Q: What chemical problem does this site on the DUF6171 family protein from Clostridium pose?

A: A binder must cover aromatic and aliphatic side chains while also satisfying the polar backbone of a cysteine-rich loop and the charges nearby. Everything said here about structure and binding is computed, and none of it is measured.

Q: The target is: MDSSCKRCLIQDSINNKYYKTVLEYINSLDASIKTDDTTYKLRLSLCKECDFLINGICNQCGCFVEIRACKKDNYCPNINSKW

The starting minibinder is: SEKEKKEELKKIIDEYLENFKKLKKTKSKKERAKYRKKLRKIRFRIKQYIFKYLPDDEDLRKKLVRLMGSKGFTPDGSDEEQEEVAIQLKKLLN

How are swaps in the binder judged?

A: Each step is compared with the reference, the best design so far. Its swaps are carried forward only if they improve predicted binding.

Q: What does D76L do?

A: It is predicted to weaken binding greatly. D76, in a binder loop, forms a salt bridge with target R68 and a hydrogen bond with target Y75. Leucine can make neither, which may explain why no reliable pose emerges.

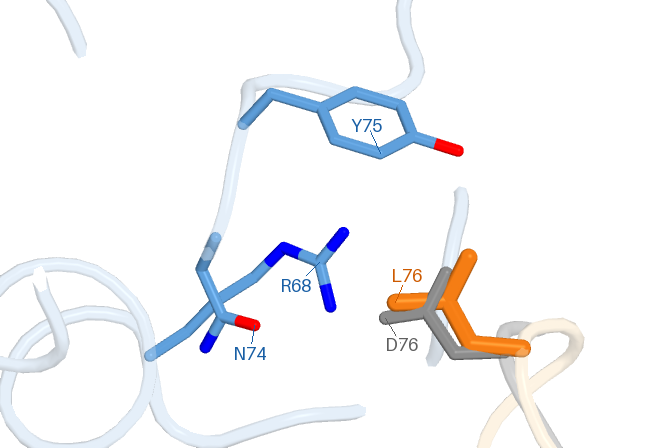
D76L is shown beside target R68, N74 and Y75, with the old side chain gray, the new one orange and target residues blue. Only one of the repeated predictions is pictured each time, with dashes for its possible hydrogen bonds; the text goes by what most predictions agree on, which may be fewer bonds.

Q: And Q48R, in helix 2?

A: Binding is predicted to weaken. The glutamine hydrogen-bonds to target N55 and the backbone of target I54. Arginine may be too long for that arrangement, though its pose is too uncertain to tell.

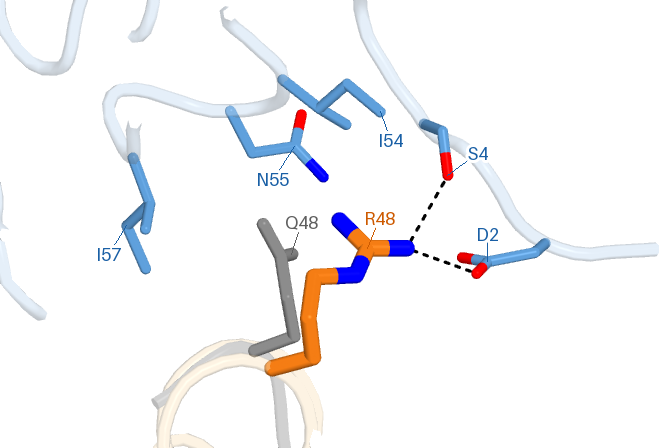
Q48R appears with target I54, N55 and I57.

Q: What about M68Q, in helix 3?

A: This swap is predicted to strengthen binding and joins the reference. Methionine rests against target F64, whereas glutamine also reaches target C63 and I67 and hydrogen-bonds to the F64 backbone. An amide plausibly suits this partly polar surface.

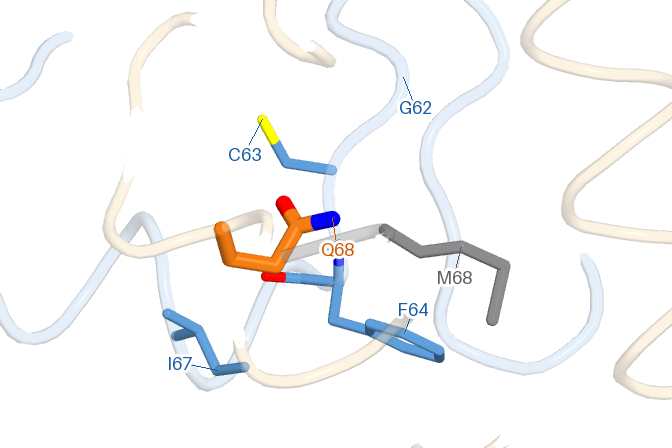
M68Q is shown near target C63, F64 and I67, with the old binder laid onto the new pose.

Q: How does F20V, in helix 1, fare?

A: It is predicted to strengthen binding, so it stays. Neither residue touches the target steadily. Binder Q48 gains contact with target I54, and binder Q68 trades target F64 for Y25, but these shifts offer no clear explanation.

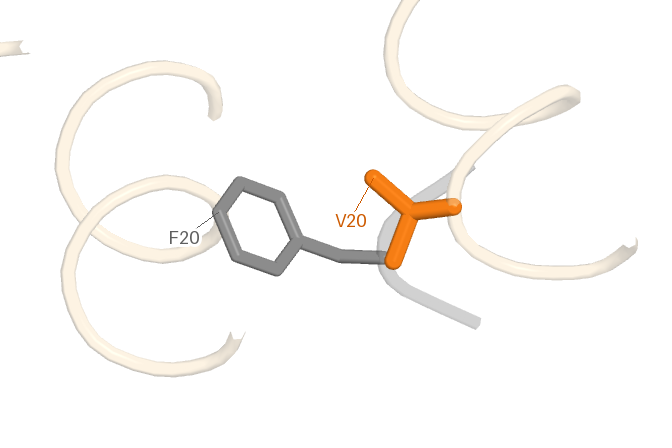
F20V is shown with no target residue close enough to draw.

Q: What happens with F44R, in helix 2?

A: A large weakening is predicted, with no dependable pose. F44 lies across target I54, I57, C58 and N59, and a charged group probably makes a poor cover for those isoleucines.

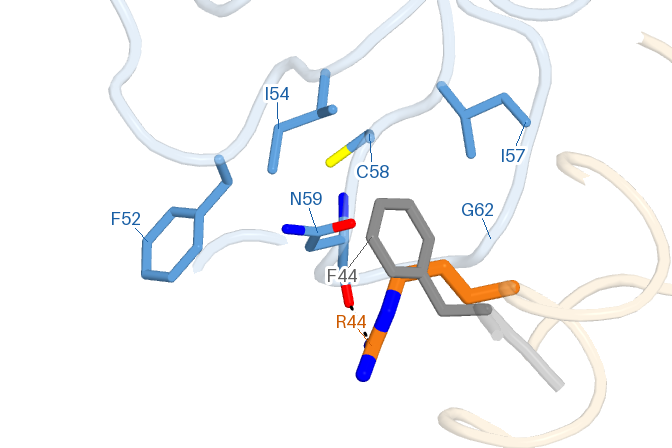
F44R appears with target I54, I57, C58 and N59.

Q: And R66Y, in helix 3?

A: It is predicted to weaken binding. Tyrosine keeps the arginine's contact with target Y25 and adds target T21, but binder V65 and Q68 lose touch with Y25. The ring may gain at its neighbours' expense.

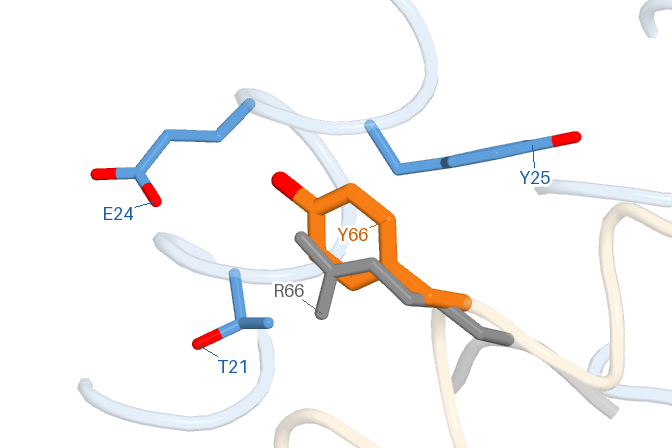
R66Y is shown beside target T21, E24 and Y25.

Q: What does L64M do in the same helix?

A: Predicted binding weakens. Leucine sits against target Y18 and F64, while methionine makes no lasting contact, perhaps because its flexible chain settles less readily against those rings.

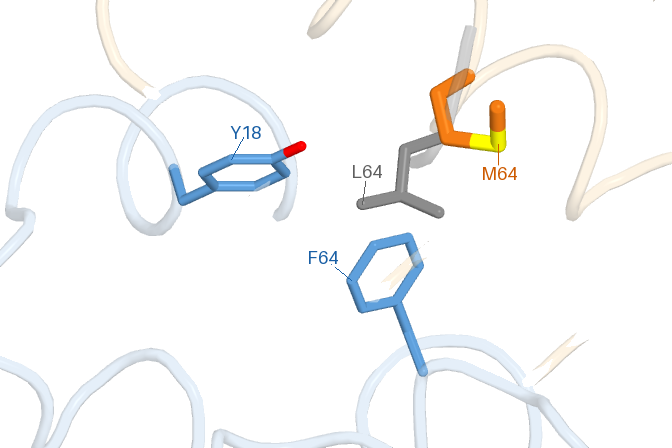
L64M appears with target Y18 and F64.

Q: How about nearby K62F?

A: This is predicted to weaken binding. Lysine only grazes target T21 and phenylalanine meets it more fully, but binder Q68 loses contact with target Y25. The contacts leave the cause unclear.

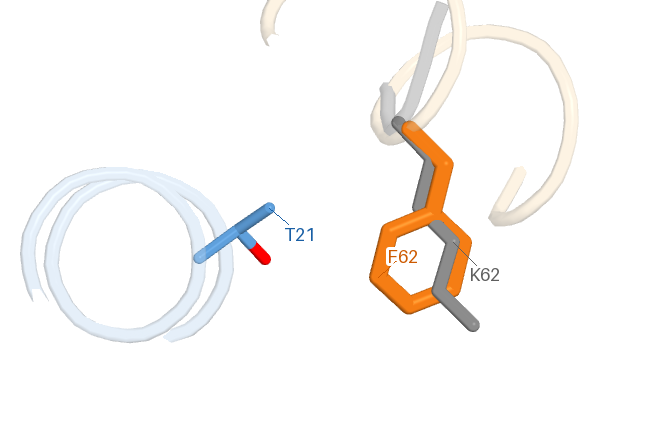
K62F is shown beside target T21.

Q: And R40Q, in helix 2?

A: Predicted binding is about unchanged, so the reference stands. Glutamine keeps the hydrogen bond to the backbone of target N59 and drops the one to its side chain, which suggests that the latter matters little.

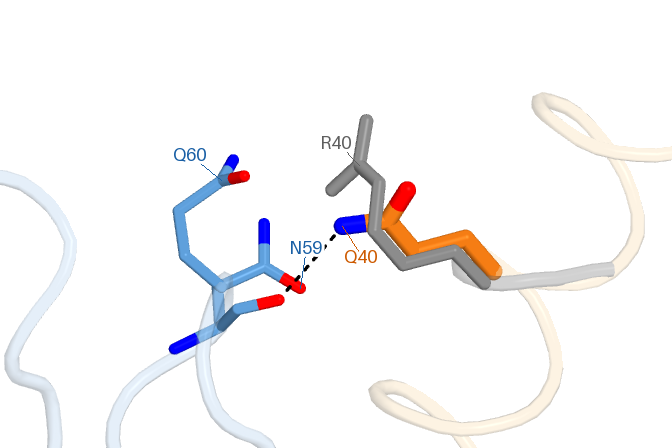
R40Q appears with target N59 and Q60.

Q: What comes of K47N, also in helix 2?

A: It is predicted to strengthen binding and is carried forward. Asparagine preserves the contact with target I57 and the hydrogen bond to the target G62 backbone, and adds target F64. Binder R43 and F44 now reach G62 too, so the shorter side chain may let the helix settle against the loop.

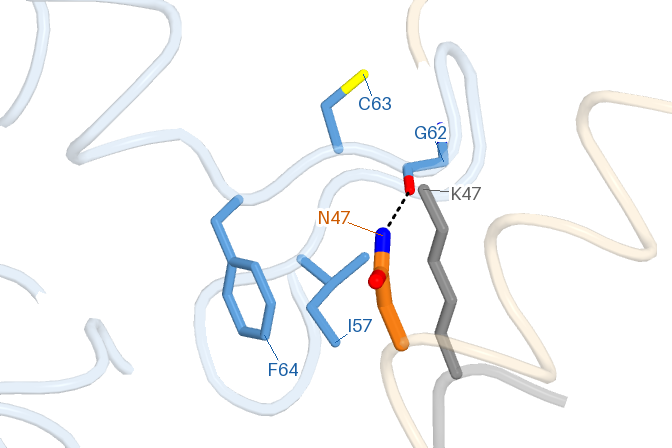
K47N is shown with target I57, G62, C63 and F64.

Q: What about K52D in helix 2 together with Q68Y?

A: The pair is predicted to weaken binding sharply, and the pose shifts. Aspartate loses the lysine's hydrogen bond to target S4. Tyrosine stays against target F64 but lacks the glutamine's hydrogen bond to target Y18. Either swap could be responsible.

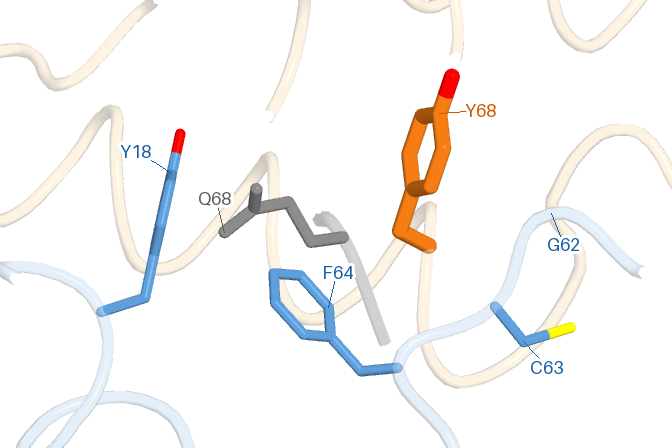
Q68Y appears with target Y18, G62, C63 and F64.

Q: And F44M with N47T?

A: Together they are predicted to weaken binding. Threonine retains the asparagine's contacts, but methionine misses target I54 and C58, and binder Q48 loses its hydrogen bonds to target I54 and N55. Removing the ring may be the cost, though this step cannot separate the swaps.

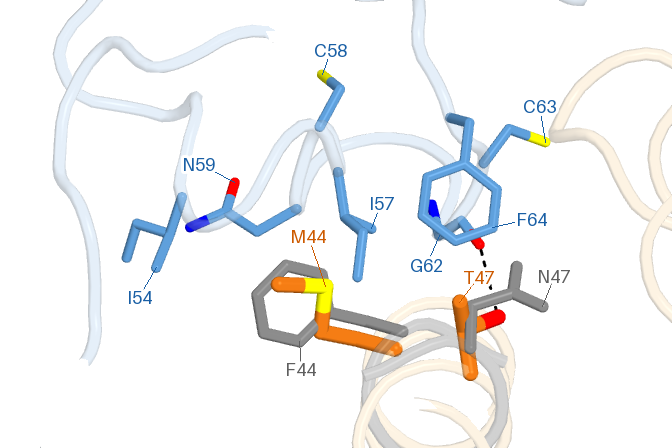
F44M and N47T are shown near target I54, I57, G62 and F64.

Q: What does G69Y do in helix 3?

A: Binding is predicted to weaken greatly. The backbone hydrogen bonds to target Y25 and K71 persist, and tyrosine adds contacts with target Y25, C63, F64 and I67. However, binder F44, V65 and Q68 each give up an interaction, so the bulk may disturb the surrounding fit.

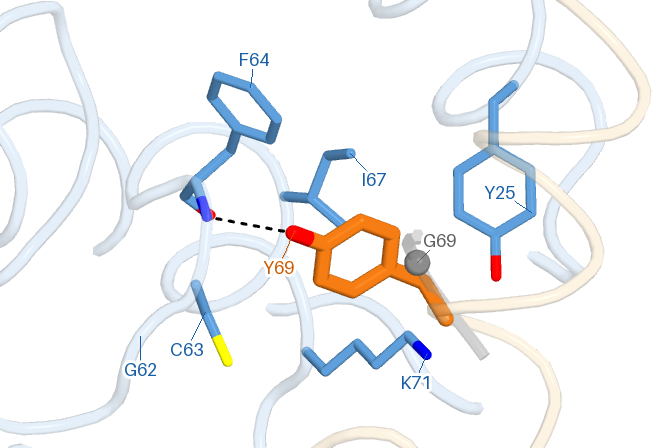
G69Y appears with target Y25, C63, F64, I67 and K71.

Q: How do F51I in helix 2 and V65L in helix 3 fare together?

A: They leave predicted binding much the same, and neither is kept. Isoleucine holds on to only target I10 and Y18 from the ring's broad footprint. Leucine gains target F64 and I67 while leaving Y18. The effects may cancel, or both may be small.

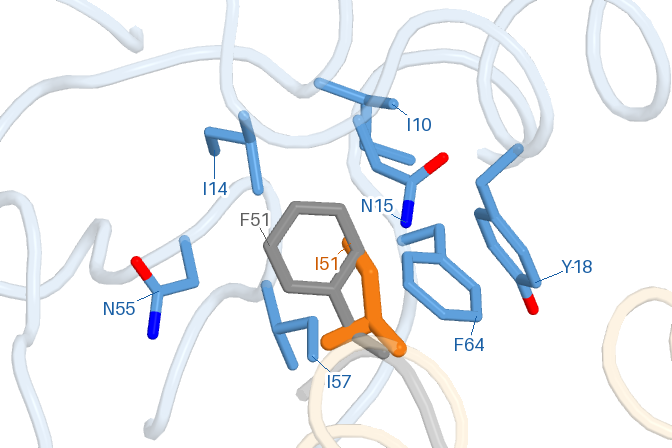
F51I is shown with target I10, N15, Y18, N55 and F64.

Q: And G69P with D76E?

A: This step is predicted to weaken binding, with a shift in pose. Proline touches target C63 but loses the backbone hydrogen bonds to target Y25 and K71. Glutamate, despite keeping the charge, lets go of target R68 and Y75. Either loss could matter.

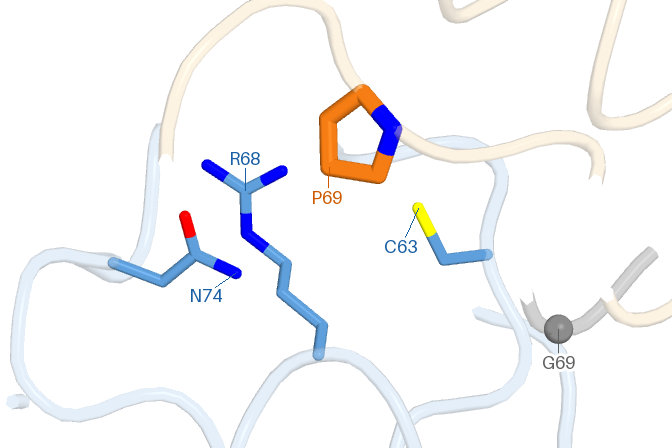
G69P is shown near target C63, R68 and N74, with the old binder laid onto the new pose.

Q: What about F44W with R66L?

A: Much weaker binding is predicted. Tryptophan covers most of the same patch but misses target G62, and leucine still meets target Y25. Binder N47 loses target F64, and binder Q68 exchanges its hydrogen bond to target Y18 for one to the F64 backbone. Crowding by the larger ring is possible, but neither swap is isolated.

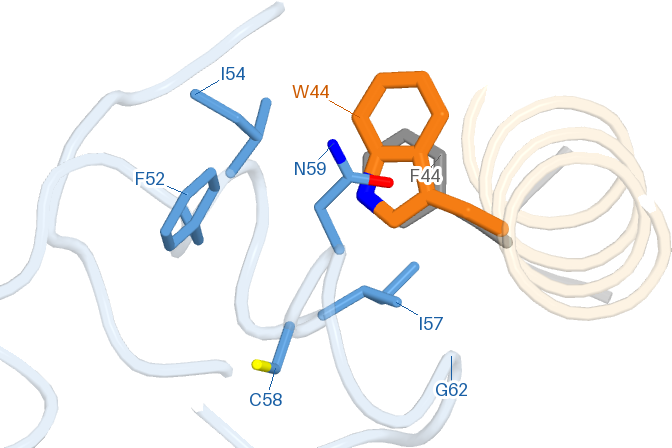
F44W appears with target I54, I57, C58, N59 and G62.

Q: What happens with K62Y?

A: Predicted binding hardly moves, and lysine stays. Tyrosine extends beyond target T21 to E24 and Y25 and hydrogen-bonds to target S28, yet the added contact brings no evident benefit.

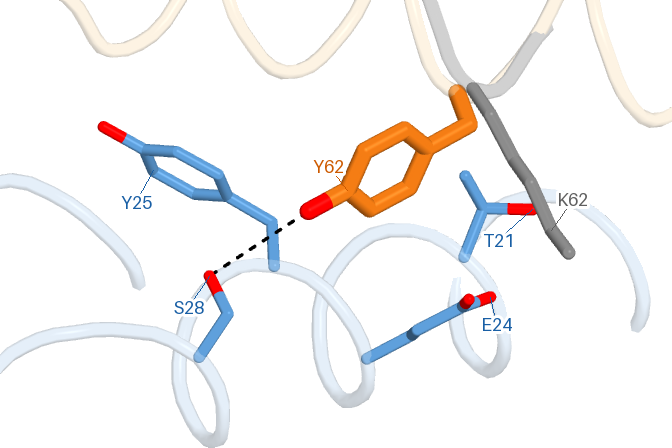
K62Y is shown beside target T21, E24, Y25 and S28.

Q: And F51I with the loop swap P55G?

A: The pair is predicted to strengthen binding and enters the reference. Isoleucine keeps target N15, Y18 and F64 while giving up I10, S13 and N55. Glycine brushes target N15 and Y18, where proline has no steady contact. A more flexible loop may help isoleucine settle, but neither swap is tried alone, so the credit cannot be divided.

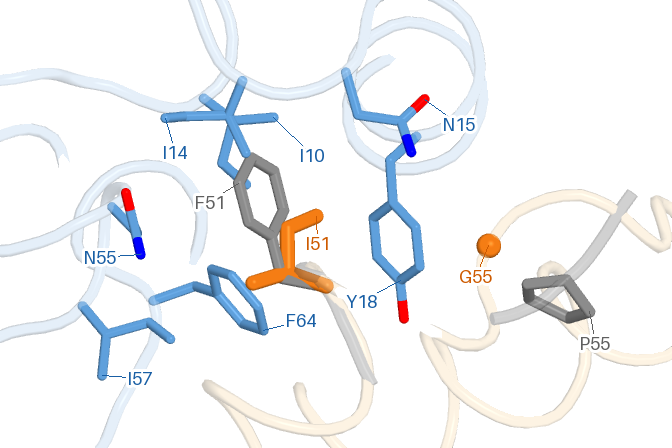
F51I and P55G appear with target I10, N15, Y18 and F64.

Q: Which design is best overall?

A: The one carrying F20V, K47N, F51I, P55G and M68Q. It has a confidently modelled interface and is predicted to bind far more strongly than the start.

Its sequence is: SEKEKKEELKKIIDEYLENVKKLKKTKSKKERAKYRKKLRKIRFRINQYIIKYLGDDEDLRKKLVRLQGSKGFTPDGSDEEQEEVAIQLKKLLN

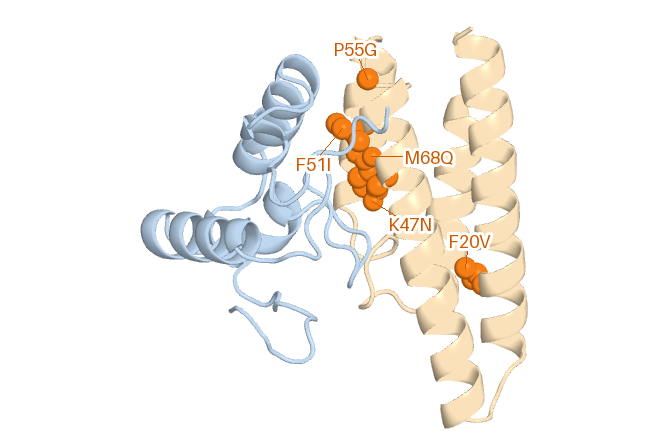
The final complex is shown with the target pale blue, the binder pale orange and side chains that differ from the start as orange spheres.

Q: What does this target want from a binder?

A: Along helix 2, the predictions favor phenylalanine at 44 over target I54 and I57, with the amides N47 and Q48 hydrogen-bonding to the target loop's backbone. Binder I51, when paired with G55, suits target Y18 and F64.

In helix 3, they favor an aliphatic residue such as V65 against target T21, V22 and Y25, glutamine at 68 beside target Y18 and F64, and glycine at 69, whose backbone meets target Y25 and K71. Binder D76 supplies a short acidic side chain for target R68 and Y75. Away from the interface, valine is favored at binder position 20, for unclear reasons.

The predictions argue against arginine at binder positions 44 or 48, phenylalanine at 62, methionine at 64, tyrosine at 66 or 69, and leucine at 76. On this surface, they favor well-placed amides and a close fit over added aromatic bulk.